# Reading a nanobody interface, substitution by substitution

The target is a heavy-metal-associated domain-containing protein from Pseudonocardia, possibly a single domain of it: MRTMESRPAFGIVRTELAVVGMNCTSCARHVETALVTLGDVTADVDIVSATAAVTHPATLPVADLVAAIEDAGYVVVGEGAGALGAALPEAG

The starting binder is a nanobody of 116 residues: EVKLVESGGGLVQPGGSLRLSCAASGSTSSIYVMGWYRQTPGKQRDLVADIDSSGDTIYGDSVKGRFTISRDNTKNTVYLQMNSLKPEDTAVYYCYGITNEKVAYWGQGTQVTVSS

The predicted pose of the binder on its target:
């Protein structure tokens, strides 16, 4: 039973995405807006760490989050805890 | 708890201009972003423009330089001036607003048709 907020739905989940291309403060708002307008989504976008921490229904696939960010003009390079490290090729 | 009503759409010839308005009512003091997306049937929505409460703007690449968004905070109304309209701008234009609580509200949509 995973209940994180006041929403009673099965599966409110948190997905952490690594997002490159955010070079300004309005860039973070652009990503947040693209995500929030999907419906029932909240996002905490941090330009410094290049991450979007997204709280969303489990019924909303992560692929839809990625598509929204990429349609806004940014690139998702990873998902999950420590997304920047997991998404990037290992140097060696 | 926020209601958005668009107006100003219609039919216009290529190269023409239209001005859209979107008025917010209800719990409007919490709205920090207002703007427009547009939708052509069968396609993904396309960001047109938005503006935050400090006046910072974002434009979609296809409209940059031709469209101008502005906001009147005393009327809780956002305006989209659309110049140099092209047939590719034909779409339903949906106003949206985002609250400080990160809740999105949408208007009913207004049709813009650019055709000779």
């Amino acid at each position: 039973m995973r209940t994180m907020e006041s929403r009673p739905a099965f599966g409110i989940v948190r997905t952490e995405l690594a997002v490159v291309g955010m070079n300004c403060t309005s860039c973070a708002r652009h990503v947040e807006t693209a995500l929030v307008t999907l419906g029932d989504v909240t996002a905490d976008v941090d330009i410094v760490s290049a991450t979007a921490a997204v709280t969303h229904p489990a019924t909303l696939p992560v692929a839809d989050l990625v598509a929204a960010i990429e349609d806004a003009g940014y690139v998702v390079v990873g998902e999950g805890a420590g997304a920047l490290g997991a998404a990037l090729p290992e140097a060696g | 708890e926020v209601k958005l009503v668009e107006s100003g759409g219609g039919l216009v010839q290529p190269g023409g201009s239209l001005r859209l308005s979107c008025a917010a009512s209800g719990s409007t003091s919490s709205i920090y972003v207002m703007g427009w997306y547009r939708q052509t049937p069968g396609k993904q929505r396309d960001l047109v423009a938005d503006i935050d409460s400090s006046g910072d703007t974002i434009y979609g690449d296809s409209v940059k330089g031709r469209f101008t968004i502005s906001r009147d905070n005393t009327k809780n109304t956002v305006y989209l001036q659309m110049n140099s309209l092209k047939p590719e701008d034909t779409a339903v234009y949906y106003c949206y607003g985002i609250t400080n609580e990160k809740v999105a509200y949408w208007g009913q949509g207004t049709q813009v048709t650019v055709s000779s």

The site is helical, taking in target residues from Ser26 to Leu38 and from Asp64 to Ala72. The nanobody approaches it with its three CDR loops and part of its framework. Numbering runs sequentially along each chain and follows no antibody scheme.

Every structure and outcome here is a computed prediction, untested by experiment. Each step alters the baseline, the best design so far, and is compared with it.

## Step 1: Y32G/V33R

What happens if CDR1 trades a tyrosine for glycine and a valine for arginine?

Prediction: The variant ranks worse, and the baseline stays.

In the baseline, binder Tyr32 hydrogen-bonds to target Glu32, and binder Val33 rests against target Arg29. The variant cannot be placed reliably. Losing the hydrogen bond or bringing two arginines together could each be responsible.

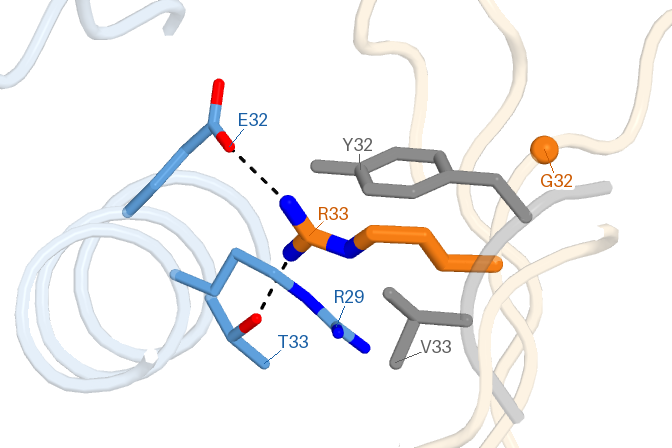
Y32G/V33R near target Arg29, Glu32 and Thr33, with old side chains in gray, new ones in orange and target residues in blue. Only one of the repeated predictions is pictured each time, with dashes for its possible hydrogen bonds; the text goes by what most predictions agree on, which may be fewer bonds.

## Step 2: I58L

Does swapping an isoleucine for its isomer matter in CDR2?

Prediction: I58L is predicted to boost binding greatly and joins the baseline.

Binder Ile58 lies against target Ser26, Arg29 and His30, whereas leucine keeps only His30. Elsewhere, binder Tyr32 meets target Arg29 and binder Leu47 gains a backbone hydrogen bond to target Asp71, though a few other contacts lapse. Leucine branches farther from the backbone, which may let the surfaces settle together differently.

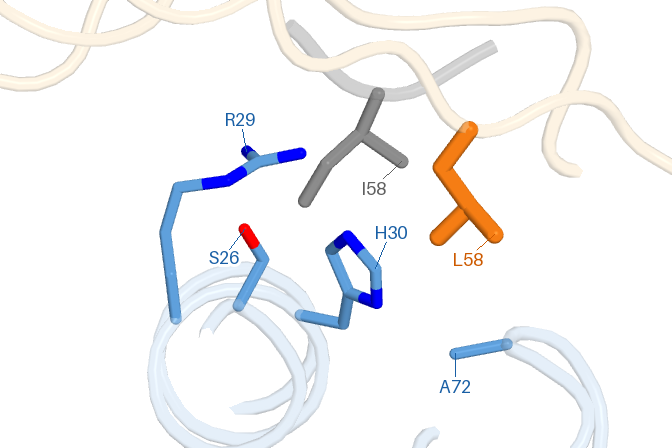
I58L with target Ser26, Arg29, His30 and Ala72.

## Step 3: D56H/T57E

Can CDR2 take a histidine at 56 and a glutamate next door?

Prediction: The effect is strongly negative, so neither substitution is kept.

Binder Asp56 forms a salt bridge with target Arg29 and hydrogen bonds with Ser26 and His30, while binder Thr57 only grazes the target. No trustworthy arrangement emerges for the variant. Mostly neutral histidine probably cannot replace the carboxylate, although Glu57 may share the blame.

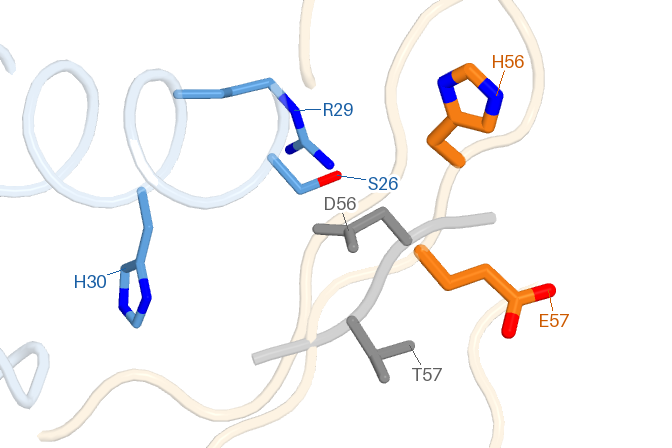
D56H/T57E with target Ser26, Arg29 and His30.

## Step 4: D56G/T57D

What if the aspartate moves one place along, leaving glycine behind?

Prediction: This pair is predicted to destabilize the complex severely and is dropped.

Net charge is preserved, yet the binding geometry becomes uncertain. Glycine has no side chain to offer target Ser26, Arg29 or His30, and an acid at the peripheral position 57 apparently cannot compensate.

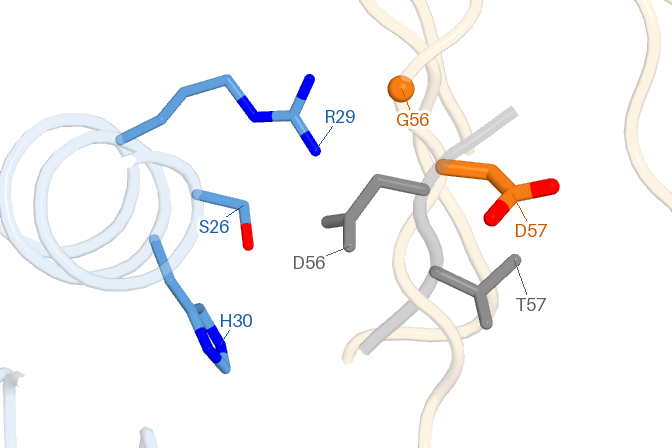
D56G/T57D with target Ser26, Arg29 and His30.

## Step 5: S29F/I98V

How does the binder fare with a larger residue in CDR1 and a smaller one in CDR3?

Prediction: It is predicted to bind better, and both substitutions enter the baseline.

Binder position 29 has no persistent target contact as serine or phenylalanine. Binder Ile98 sits against target Thr33, Val36 and Thr37, which valine only brushes, while binder Ala104 gains contact with Thr37. These contacts do not clearly explain the gain, and neither substitution can be credited alone.

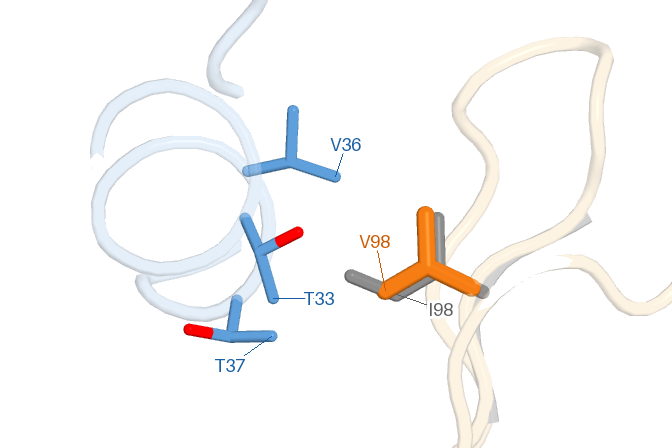
I98V with target Thr33, Val36 and Thr37.

## Step 6: S54D/L58F

What do an extra acid and an aromatic ring do for CDR2?

Prediction: They are predicted to diminish binding, leaving the baseline unchanged.

Binder position 54 stays clear of the target. Leu58, which in this baseline touches target His30 and Ala72, becomes a phenylalanine that also reaches Tyr74. However, binder Asp56 stops packing against target Ser26, so the ring may be displacing its neighbor.

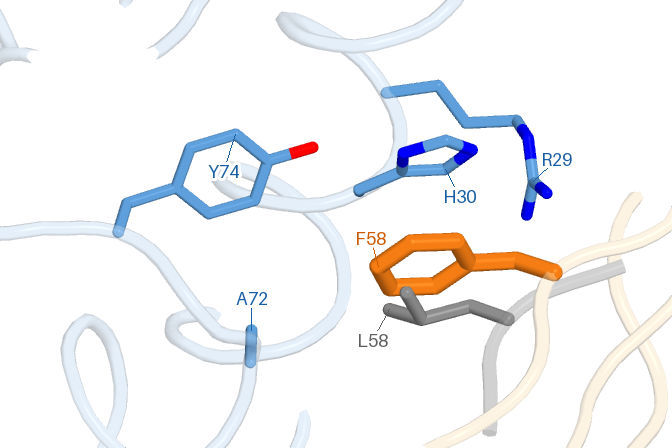
L58F with target Arg29, His30, Ala72 and Tyr74.

## Step 7: S54D

What does the aspartate at 54 do by itself?

Prediction: The variant ranks about the same and is not adopted.

Neither serine nor aspartate engages the target consistently here. That points to L58F as the likely cause of the setback in step 6.

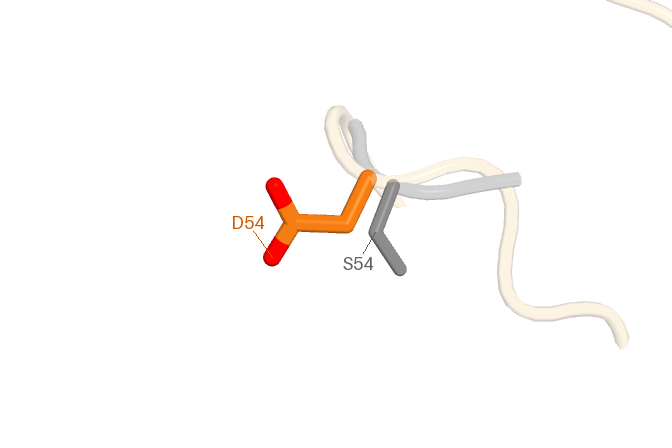
S54D, with no target residue close enough to be drawn.

## Step 8: D56E/V98I

Suppose the acid at 56 grows by one carbon and isoleucine returns to 98. What follows?

Prediction: The design ranks far worse, and the baseline holds.

Binder Glu56 retains the salt bridge to target Arg29 and the hydrogen bond to His30, but loses the hydrogen bond to Ser26. Binder Ile98 presses on target Val36, while binder Ala104 leaves Thr37. Both side chains may be too large, but their effects cannot be separated.

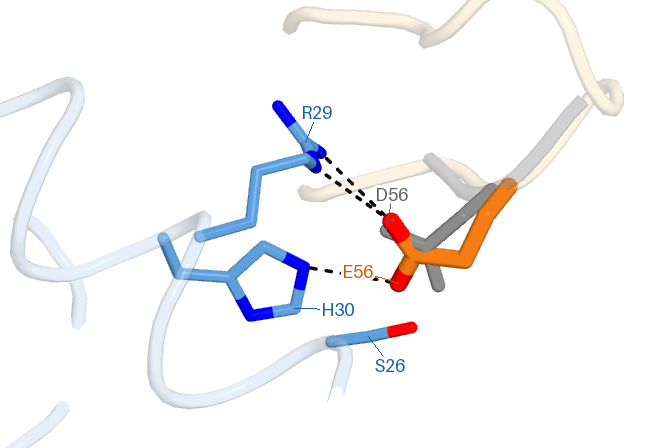
D56E with target Ser26, Arg29 and His30.

## Step 9: D50E/D56K

What comes of lengthening one CDR2 acid and reversing the charge of another?

Prediction: The variant is predicted to bind much worse and is set aside.

Both binder aspartates form salt bridges with target Arg29 in the baseline, and the variant finds no convincing placement. Lysine plausibly repels the arginine, though the longer glutamate may also fit poorly.

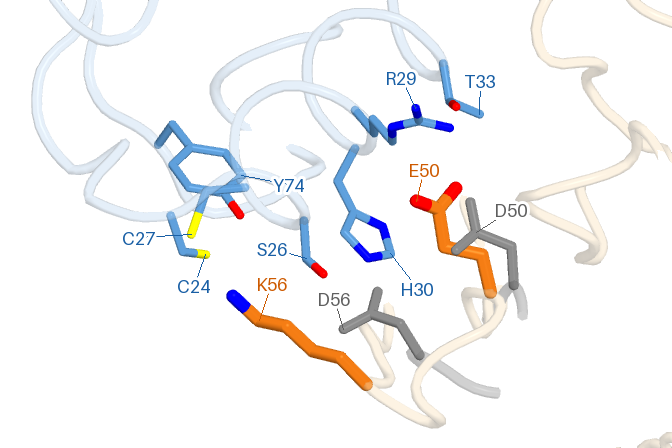
D50E/D56K with nearby target residues, including Ser26, Arg29, His30 and Thr33.

## Step 10: L58T

How does a small polar side chain do at 58?

Prediction: L58T is predicted to diminish binding sharply, so leucine stays.

Binder Thr58 hydrogen-bonds to target Arg29 and His30 but gives up leucine's packing against His30 and Ala72. Binder Asp56 also loses its packing on target Ser26. New hydrogen bonds, which must compete with water, seem a poor exchange for a fitted nonpolar contact.

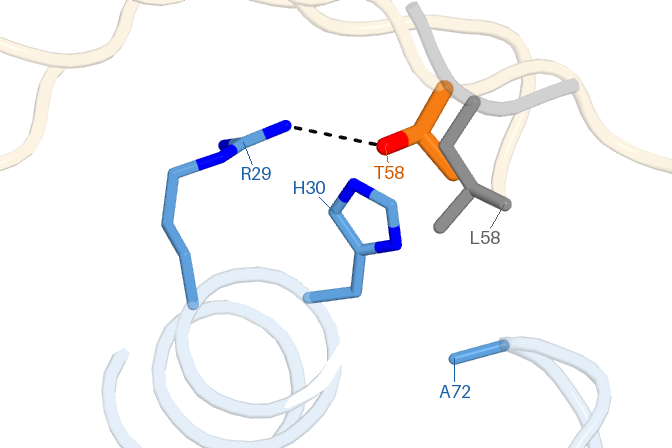
L58T with target Arg29, His30 and Ala72.

## Step 11: D50N

Can an amide stand in for the acid at 50?

Prediction: The effect is strongly negative, and Asp50 remains.

Asparagine has nearly the same shape as aspartate but cannot form its salt bridge with target Arg29. With this substitution alone, the docking becomes unreliable, suggesting that the charge itself matters.

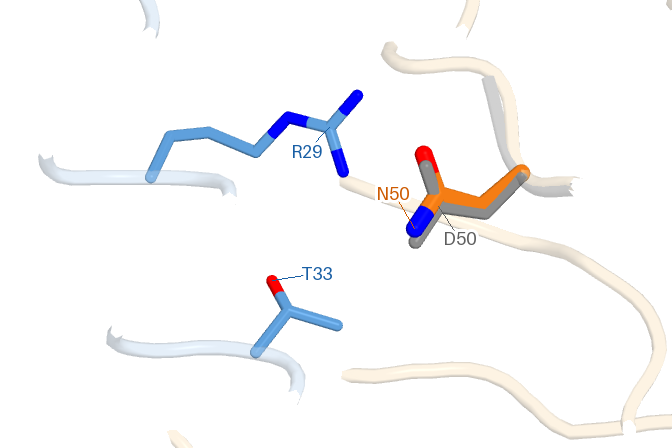
D50N, laid onto the earlier design's pose, with target Arg29 and Thr33.

## Step 12: S54D/Y96F

What if the aspartate at 54 accompanies the removal of a hydroxyl in CDR3?

Prediction: The pair is predicted to stabilize the complex, and both are carried forward.

Binder Asp54 still makes no lasting contact. Phe96 lies against target Thr33 and Thr37 just as tyrosine does, and binder Tyr37 gains a hydrogen bond to target Thr37. Since S54D alone makes little difference, Y96F is the likelier contributor, perhaps by leaving room for that bond.

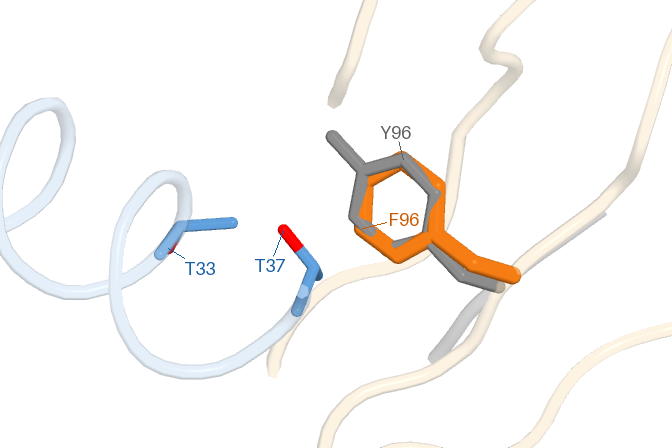
Y96F with target Thr33 and Thr37.

## Step 13: D56Y

What does tyrosine make of position 56?

Prediction: D56Y ranks far worse and is discarded.

The ring lies against target Ser26 and His30, but aspartate's hydrogen bonds and its salt bridge to Arg29 disappear. Binder Asp50 loses its bridge to Arg29 too. New hydrogen bonds from binder Asp50 to target His30 and binder Asp52 to target Ser26 apparently cannot repay that loss.

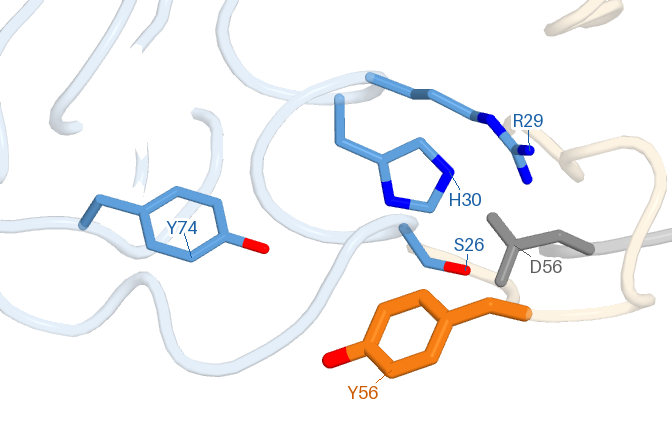
D56Y with target Ser26, Arg29, His30 and Tyr74.

## Step 14: F96T/K102E

How does CDR3 respond to threonine at 96 and glutamate at 102?

Prediction: The binder is predicted to bind far worse, so the baseline stands.

Binder Phe96 covers target Thr33 and Thr37, and binder Lys102 forms a salt bridge with target Glu32. The variant has no dependable binding mode. Removing the ring and setting acid against acid are both plausible causes.

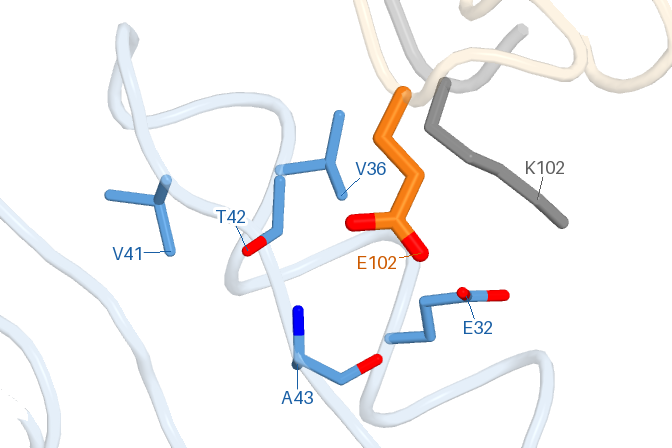
K102E, laid onto the earlier design's pose, with nearby target residues including Glu32, Val36 and Thr42.

## Step 15: L58I

With the other substitutions in place, what does restoring isoleucine at 58 do?

Prediction: L58I is predicted to destabilize the complex greatly and is not retained.

Isoleucine again lies against target Ser26, Arg29 and His30, abandoning Ala72. Binder Leu47 gains contact with target His30, but binder Asp56 loses its hydrogen bonds to Ser26 and His30. Isoleucine seems to crowd the space that Asp56 needs.

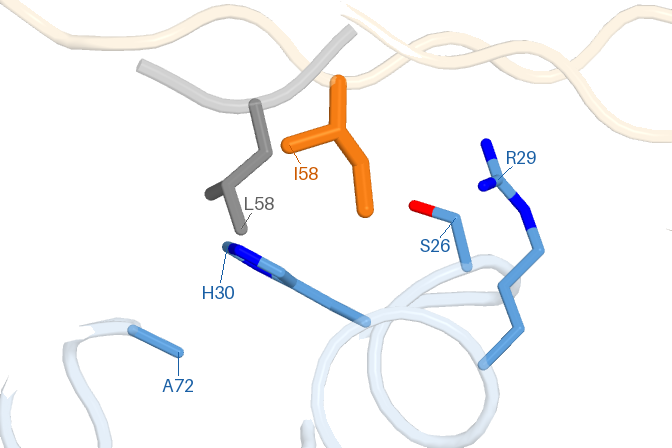
L58I with target Ser26, Arg29, His30 and Ala72.

## Step 16: D50Y

What happens with tyrosine at 50?

Prediction: D50Y is predicted to diminish binding heavily, and the baseline is unchanged.

Binder Tyr50 touches target His30 and Thr33 and hydrogen-bonds to the backbone of Ala34. Binder Asp54 picks up a salt bridge to target Arg29, but those from positions 50 and 56 vanish, as do the hydrogen bonds from binder Tyr37 to target Thr37 and binder Asp56 to target His30. As with asparagine, the missing charge probably matters, and bulk may add to the cost.

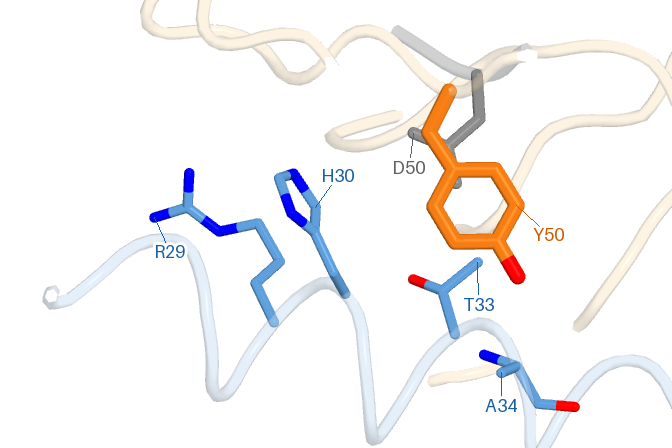
D50Y with target Arg29, His30, Thr33 and Ala34.

## What this target wants

The best design, from step 12, carries S29F/S54D/I58L/Y96F/I98V. It ranks far better than the start, and its interface is predicted with confidence.

Its sequence is: EVKLVESGGGLVQPGGSLRLSCAASGSTFSIYVMGWYRQTPGKQRDLVADIDSDGDTLYGDSVKGRFTISRDNTKNTVYLQMNSLKPEDTAVYYCFGVTNEKVAYWGQGTQVTVSS

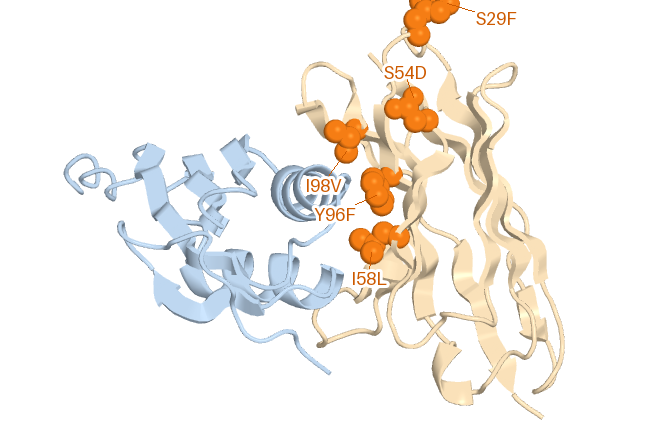
The whole final complex, with the target pale blue, the binder pale orange and side chains that differ from the start as orange spheres.

The predictions favor short acids around target Arg29, supplied by binder Asp50, Asp52 and Asp56, with Asp56 also hydrogen-bonding to target Ser26 and His30. Every variant altering 50 or 56 ranks far worse, while Asp52 is untested. At binder position 58 they favor leucine, against target His30 and Ala72, over isoleucine, threonine or phenylalanine.

Along target Thr33, Val36 and Thr37, the favored surface is largely nonpolar: binder Phe96, Val98, Ala104 and Trp106, although the evidence for valine comes only from paired substitutions. Binder Lys102 complements target Glu32. From the framework, never varied here, Tyr37 and Arg45 hydrogen-bond to target Thr37, and the Leu47 backbone to target Asp71.

The predictions argue against stripping the acids from around target Arg29 or crowding them and, more tentatively, against placing like charges near target Arg29 or Glu32. They also discourage adding contacts for their own sake, since several variants gain new ones and still rank worse.